# Side chains at a nanobody interface with S23 ribosomal protein

The target was a bacterial S23 ribosomal protein, or possibly one domain of it: MTEVNLGINSFRDLKVWQNGLIIAHEIYLLTKKLPREEVFGLSSQMRRAAVSVPSNIAEGRSRGSRKDFSQFLHIAIGSLSELETQLLLLEMIYPEIKVGDIMKMINEEQKMLAGLLRSMKNPVSPKTQIPASP

The starting binder was a nanobody (VHH) of 116 residues: QVQLVESGGGLVRTGGSLRLSCAASGSISSRNVMKWYRQAPGLQREWIATIVSEELTMYASSVEGRFTGSRENEETVYLYLNNLEPEDTAVYYCEVNFIETQESYWGQGTQVTVSS

The two are predicted to dock like this:
């Protein structure tokens, strides 16, 4: 039986998924700078939120319907908002830890996810079924 | 001990192109992430690109579509700067983060100047 997943791992071609994975990696690096008392505090919470972003994008894409994909994209956006909040709190408590670069990455991902959601609500010409990038 | 050297900067007219390179000198045998930053005069250094692999890159919106990163190997990445504008004038820096050791190294920077 020939597999018709010629787009095998189709979520892996999505720019929003790729960015999500990069952001999660950056959060792991950032949270290593936190003191040990945060291992079960901010470090754990931020890593969980960060992993949730690419995970939900992948799950939504894999379910195969636009409605399901849209719902999981909203969950991913929620996780980015959680991360943004946690980074602002981290900056207040640990001002020596610079969050500007990762905050910019999160904002870029938020913009891209919002654009993807808009493109899914407005079915366009047949040649524009668009994942997040070329 | 790892040292990074950026090169390829220079003076270019608006609309022009440059290729920046970031090359590690020393032994690099482990996985790493290379990043590009720039700092315009009087401004804070800003992140513009992260290059994990040939297929896994992220760009700031200010440069997306105009700048393209590629990785030649574990020791060398490129940043292609196209359709340059005067506001792209800055010192461009690369940074490498080693995944296993969590160590980070920076280059000295290369100047890019875009004239009208």
């Amino acid at each position: 039986m020939t597999e018709v997943n010629l787009g095998i791992n189709s979520f892996r071609d999505l720019k929003v998924w790729q960015n999500g994975l990069i952001i999660a990696h950056e959060i792991y690096l950032l949270t290593k700078k936190l003191p040990r008392e945060e291992v079960f505090g901010l470090s754990s919470q931020m890593r969980r939120a960060a992993v949730s972003v690419p995970s939900n994008i992948a799950e939504g894409r894999s379910r195969g319907s636009r409605k399901d994909f849209s719902q999981f994209l909203h969950i991913a956006i929620g996780s980015l908002s959680e991360l943004e909040t946690q980074l602002l709190l981290l900056e207040m408590i640990y001002p020596e830890i610079k969050v500007g670069d990762i905050m910019k990455m999160i904002n870029e991902e938020q913009k891209m996810l919002a654009g993807l959601l808009r493109s899914m609500k407005n079915p366009v010409s047949p040649k524009t079924q668009i994942p997040a990038s070329p | 001990q790892v040292q990074l050297v950026e090169s390829g900067g220079g003076l270019v007219r608006t609309g022009g192109s440059l290729r920046l390179s970031c090359a590690a000198s020393g032994s690099i045998s482990s996985r790493n992430v290379m990043k590009w930053y720039r700092q315009a005069p009087g401004l804070q250094r800003e992140w513009i690109a992260t290059i994990v692999s040939e297929e896994l890159t992220m760009y700031a919106s200010s440069v997306e579509g105009r700048f393209t990163g590629s990785r030649e190997n574990e020791e060398t990445v490129y940043l292609y700067l196209n359709n340059l504008e005067p506001e792209d004038t800055a010192v461009y820096y690369c940074e490498v983060n080693f995944i296993e050791t969590q160590e980070s190294y920076w280059g000295q920077g290369t100047q890019v100047t875009v004239s009208s």

The site was a helical surface. On the target, the hydrophobic L21, I22, I23, L29 and M105 lay among polar and charged residues such as K15, Q18, H25, E26, K32, K104 and E108. The binder approached with its CDR loops and part of its framework. Numbering is sequential along each chain, not by an antibody scheme.

Every structure and effect here was computed, and none has experimental confirmation. Each trial mutated the best binder so far, the incumbent, and was compared with it.

## Trial 1: L56→S

L56→S left the binder with much weaker predicted binding. In CDR2, the leucine had rested against the target's Q18 and I22, whereas the serine variant had no reliable placement on the target. A small, polar side chain probably could not replace that hydrophobic cover.

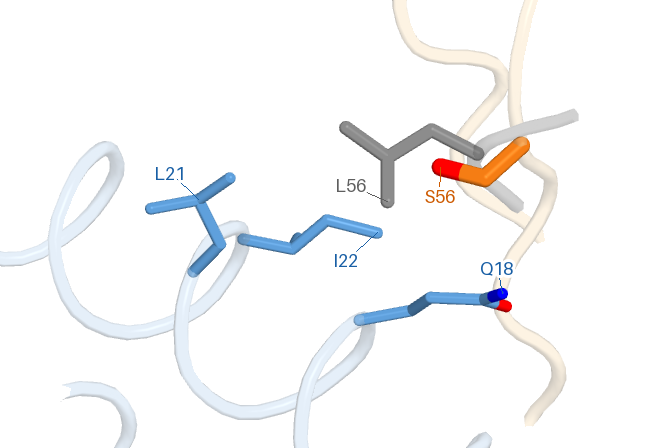
L56→S overlaid on the earlier pose near target Q18, L21 and I22, with the old side chain gray, the new one orange and target residues blue. Each close-up shows one of several predicted models, with close polar atoms joined by dashes; a bond that most other predictions lack is treated as absent in the text.

## Trial 2: K35→P, L56→K, T57→F and Q102→R

When K35→P, L56→K, T57→F and Q102→R were introduced, the modelled complex was far weaker and its arrangement uncertain. The binder's K35 had formed a salt bridge with target E26, which proline cannot make. Its L56 had met target Q18 and I22, its T57 had hydrogen-bonded to target K15, and its Q102 had touched target K32. No single mutation could be blamed.

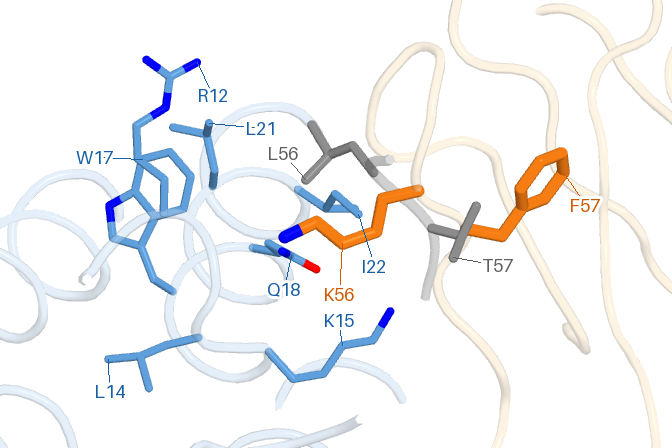
L56→K and T57→F overlaid on the earlier pose, with target residues including K15, Q18 and I22.

## Trial 3: N97→T

With N97→T, the binder was predicted to bind more strongly, and it became the incumbent. This CDR3 position only grazed the target's L29 before and after. Elsewhere, binder Q102 gained contact with L29, while binder W47 left target D101 and binder T57 kept only its backbone hydrogen bond to target K15. These shifts did not clearly explain the gain.

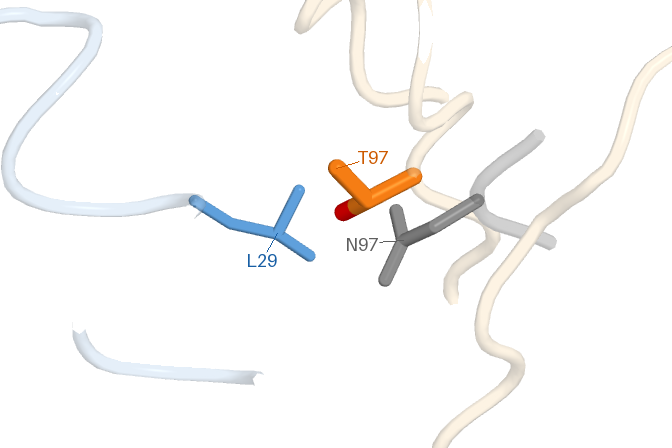
N97→T beside target L29.

## Trial 4: T57→F

What T57→F did was reduce predicted binding. The backbone hydrogen bond from this CDR2 position to the target's K15 survived, so the contacts offered no explanation. The aromatic ring may simply have suited the loop less well than a compact, branched side chain.

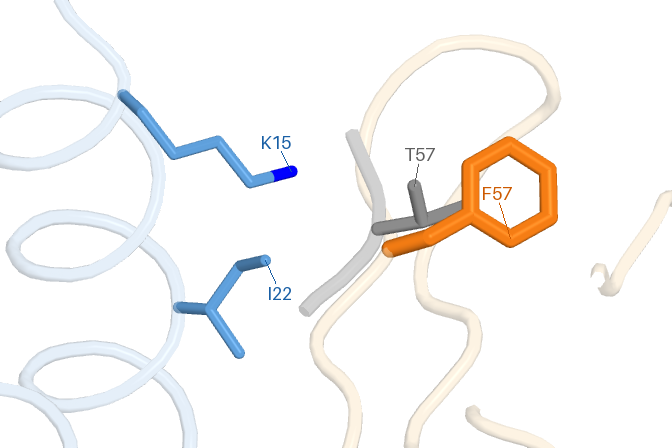
T57→F near target K15 and I22.

## Trial 5: V33→F, L56→V, M58→Q and Y59→H

As for V33→F, L56→V, M58→Q and Y59→H, the binder ended up binding far worse in the prediction, with no dependable pose. The binder's V33 had brushed target H25, E26 and L29, and its Y59 had brushed target K15. Its L56 and M58 had both covered target I22, so shrinking one and making the other polar was a plausible, though unisolated, cause.

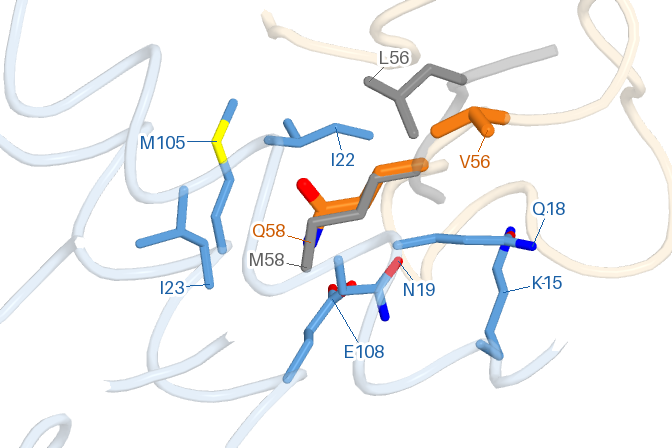
M58→Q and L56→V, with target residues including Q18, I22, I23 and M105.

## Trial 6: K35→N

K35→N made for a much weaker predicted binder, whose position on the target was unresolved. The CDR1 lysine had paired with the target's E26. Asparagine is shorter and neutral, so the result suggested that this salt bridge was an anchor.

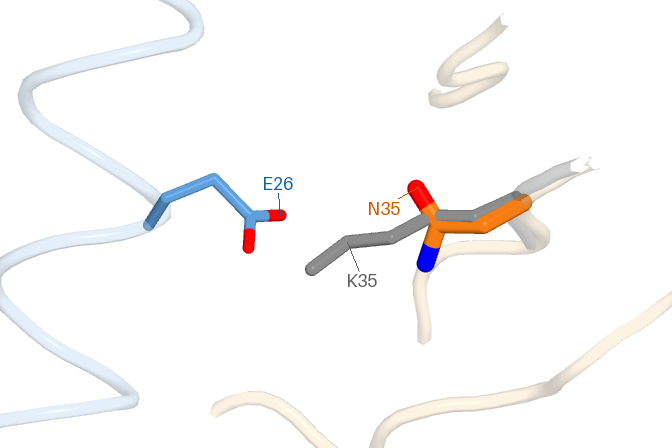
K35→N overlaid on the earlier pose, beside target E26.

## Trial 7: Q102→E

When Q102→E was introduced, the modelled complex was about as tight as before, and the incumbent stayed. The CDR3 glutamine had lain against the target's L29 and K32, and glutamate kept only K32. Despite the opposite charges, no salt bridge appeared.

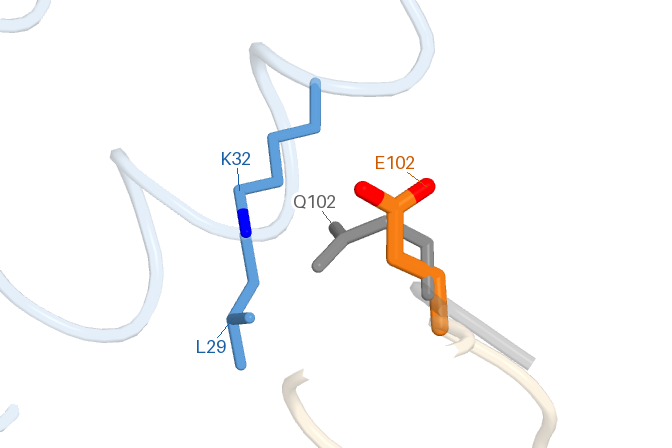
Q102→E near target L29 and K32.

## Trial 8: V33→F, T50→L, Y59→L and Q102→S

Carrying V33→F, T50→L, Y59→L and Q102→S, the binder was predicted to bind far more weakly than the incumbent, and it could not be placed with confidence. Its T50, in CDR2, had sat against target I22 and M105, and its Q102 against target L29 and K32, while its V33 and Y59 had made only glancing contact. Larger side chains at 33 and 50 may have crowded the interface, but neither was tested alone.

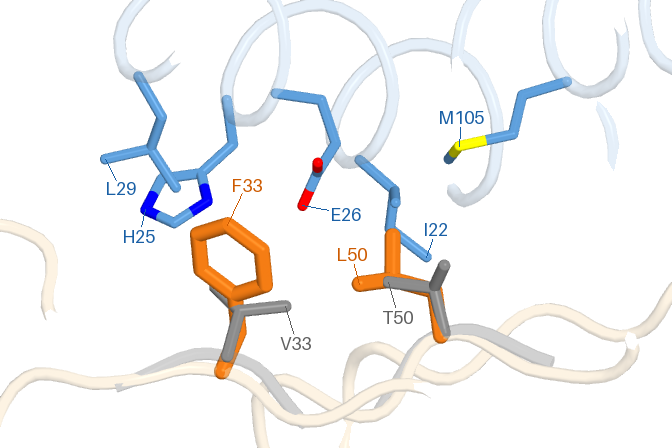
T50→L and V33→F overlaid on the earlier pose, with target I22, H25, E26, L29 and M105.

## Trial 9: M58→R

The effect of M58→R was to cut predicted binding sharply, leaving no trustworthy pose. In CDR2, methionine had nestled among the target's N19, I22, I23 and M105. Arginine is also long and flexible, but burying its charge in this largely nonpolar patch would probably be costly.

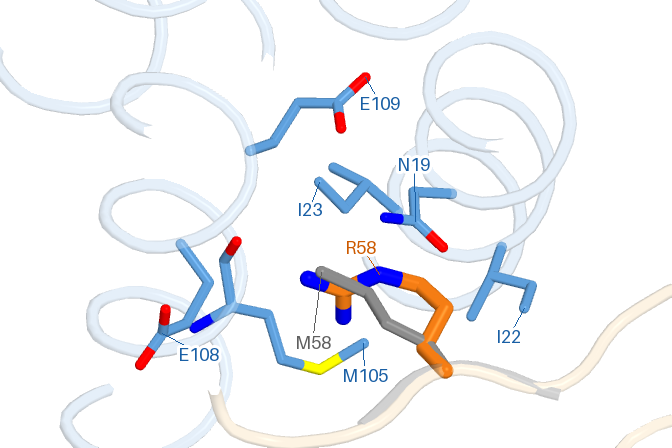
M58→R overlaid on the earlier pose, with target N19, I22, I23, M105, E108 and E109.

## Trial 10: M34→F, E54→D, F98→N and I99→L

With M34→F, E54→D, F98→N and I99→L, the binder ended up with about the same predicted binding, and the incumbent stayed. Binder positions 34, 54 and 98 had no lasting target contact before or after. In CDR3, leucine lay against target H25 and L29 as I99 had. Binder W47 regained target D101, while binder V52 lost target I22. The near tie fitted changes that were either conservative or out of contact.

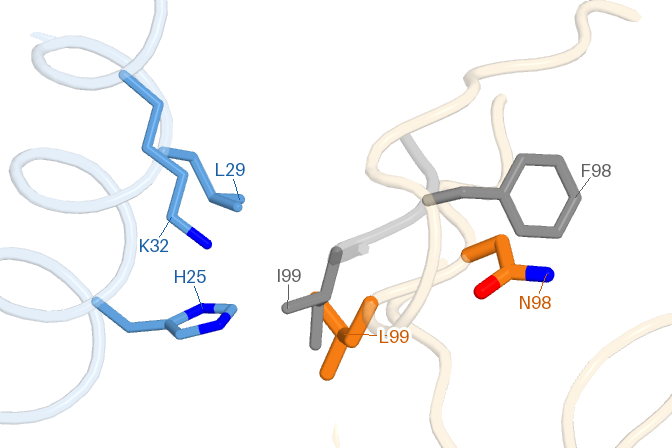
I99→L and F98→N, with target H25, L29 and K32.

## Trial 11: L56→V

L56→V left a far weaker binder in the prediction. Leucine had spanned the target's Q18, L21 and I22, but valine reached only I22. Binder I99 also lost target L29, and an added hydrogen bond from binder T57 to target K15 did not compensate. Hydrophobicity alone was apparently not enough at 56, where reach seemed to matter too.

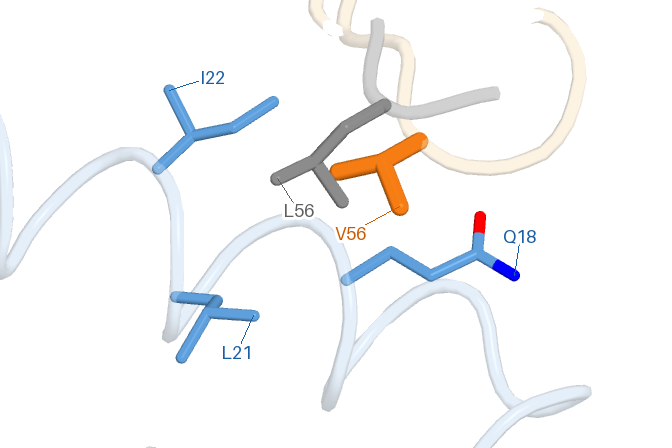
L56→V beside target Q18, L21 and I22.

## Trial 12: M58→F

Once M58→F was introduced, the computed complex was much weaker and its geometry doubtful. Phenylalanine is nonpolar like methionine, but its rigid ring probably could not fit between the target's N19, I22, I23 and M105. Together with the arginine result, this pointed to a need for a slender, uncharged side chain.

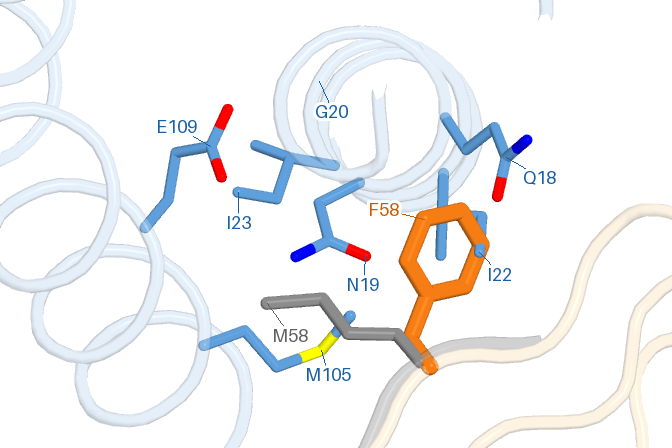
M58→F overlaid on the earlier pose, with target residues including N19, I22, I23 and M105.

## Trial 13: Q102→A

The Q102→A binder was predicted to bind more strongly than the incumbent and replaced it. Alanine gave up glutamine's contact with the target's L29 but kept K32, and binder E100 gained a backbone hydrogen bond to K32. A smaller side chain may have let CDR3 settle closer to the helix.

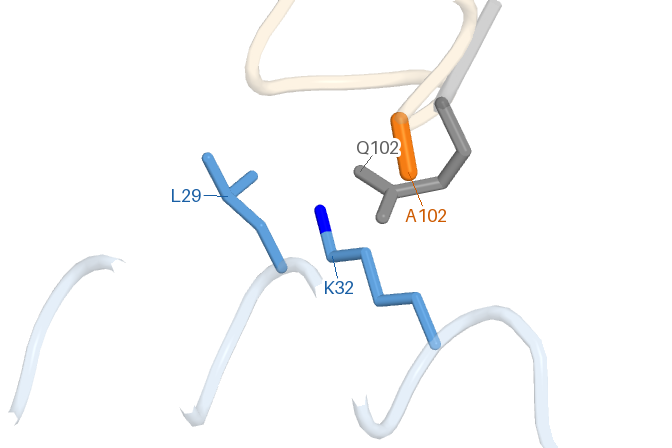
Q102→A near target L29 and K32.

## Trial 14: T57→I

What T57→I did was leave predicted binding about where it was, so it was not kept. The backbone hydrogen bond to the target's K15 disappeared, and isoleucine only skimmed target K15, N19 and I22. Meanwhile, binder R45 formed a salt bridge with target D101, and binder A102 reached target K33. Isoleucine branches near the backbone as threonine does, which may be why it was tolerated when phenylalanine was not.

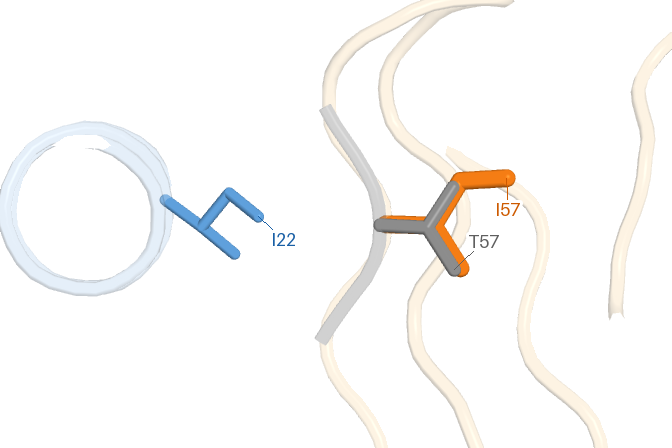
T57→I near target I22.

## Trial 15: M34→F, L56→F, T57→I and I99→N

As for M34→F, L56→F, T57→I and I99→N, the binder ended up with better predicted binding and became the incumbent, keeping all these mutations.

Binder F56 retained leucine's contacts with target Q18, L21 and I22 and extended to W17. Binder N99 hydrogen-bonded to target H25, where isoleucine had only packed, and preserved both the contact with target L29 and a backbone hydrogen bond to target K32. Binder F34 stayed clear of the target, and I57 traded the bond to target K15 for light contact with N19 and I22. Elsewhere, binder T50 met target M105 and binder A102 met target K33, while binder E100 lost its bond to K32.

T57→I had been neutral alone, so F56 and N99 were the likelier contributors, but the credit could not be assigned.

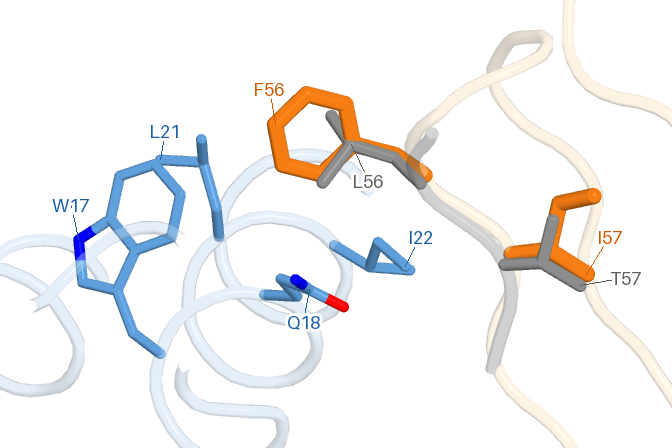
L56→F and T57→I, with target W17, Q18, L21 and I22.

## Trial 16: V33→T, F56→H, E100→P and A102→E

V33→T, F56→H, E100→P and A102→E left the binder far weaker by prediction. Of phenylalanine's target partners, the smaller, more polar H56 kept only I22. Binder T33 grazed the same residues as valine, P100 lost a faint contact with target K32, and E102 met target L29 and K32 instead of K33. Binder N99 also lost its hydrogen bonds to target H25 and K32, and binder T50 lost target I22. With both CDR2 and CDR3 disturbed, the cause remained open.

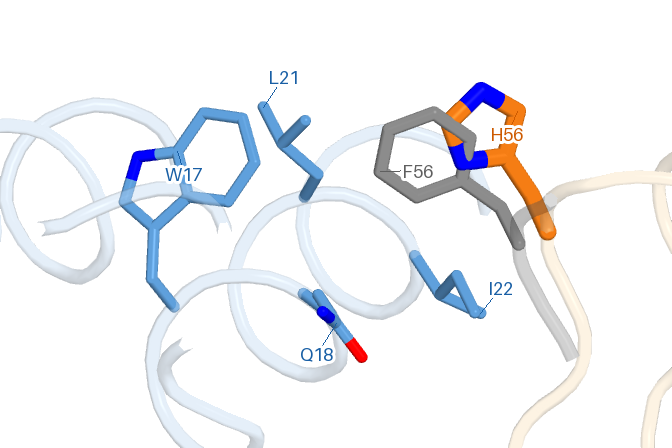
F56→H beside target W17, Q18, L21 and I22.

## Trial 17: F56→G

When F56→G was introduced, the modelled complex was weaker. The ring had covered the target's W17, Q18, L21 and I22, whereas glycine scarcely reached I22, which supported the value of bulk here. The drop was milder than with serine or valine, but those were made in earlier binders, so side-chain size alone did not set the penalty.

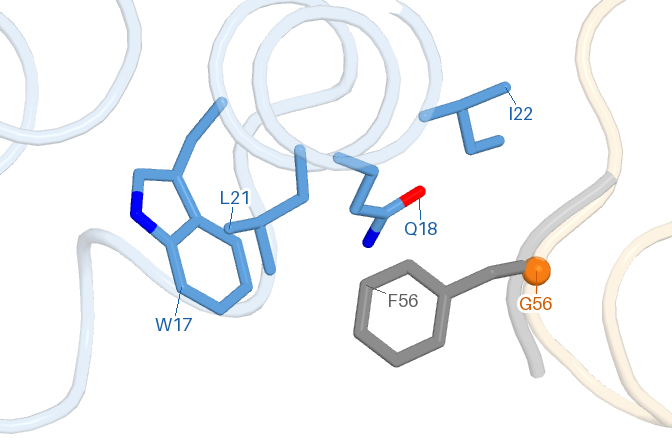
F56→G beside target W17, Q18, L21 and I22.

## Trial 18: A102→S

With A102→S, the binder was predicted to bind about as strongly as the incumbent, which stayed. Serine kept the contact with the target's K33 and added a hydrogen bond to the backbone of target L29. That bond may only have repaid the cost of taking the hydroxyl out of water.

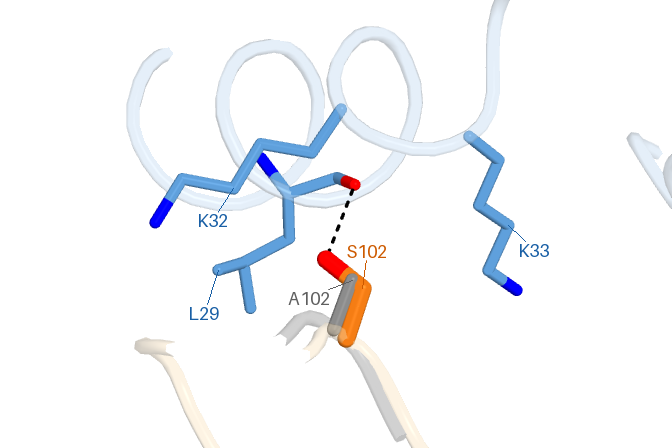
A102→S with target L29, K32 and K33.

## The best design

The incumbent from trial 15 was the best overall, with a confidently modelled interface and far stronger predicted binding than the start. It carried M34→F, L56→F, T57→I, N97→T, I99→N and Q102→A.

Its sequence was: QVQLVESGGGLVRTGGSLRLSCAASGSISSRNVFKWYRQAPGLQREWIATIVSEEFIMYASSVEGRFTGSRENEETVYLYLNNLEPEDTAVYYCEVTFNETAESYWGQGTQVTVSS

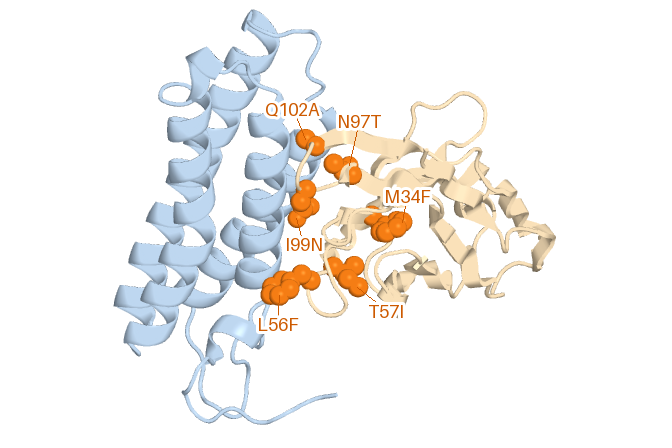
The final complex, with the target pale blue, the binder pale orange and side chains that differ from the start as orange spheres.

## What the predictions favored

The predictions favored hydrophobic cover around the target's I22. At binder position 56, that meant leucine or phenylalanine, large enough to reach target Q18 and L21. At 58, it meant flexible methionine against target I22, I23 and M105. Lysine at binder position 35 supplied the salt bridge to target E26.

In CDR3, they favored a small residue at 102, alanine or serine, and threonine over asparagine at 97. Position 99 accepted either hydrophobic packing or an asparagine that hydrogen-bonded to target H25. The binder's framework also took part, with Y37 at target D101, W47 at target K104 and M105, and S61 at target E108, though these were never mutated.

The changes to avoid, by these predictions, were a small or polar side chain at binder position 56, arginine or phenylalanine at 58, phenylalanine at 57, and loss of the lysine at 35.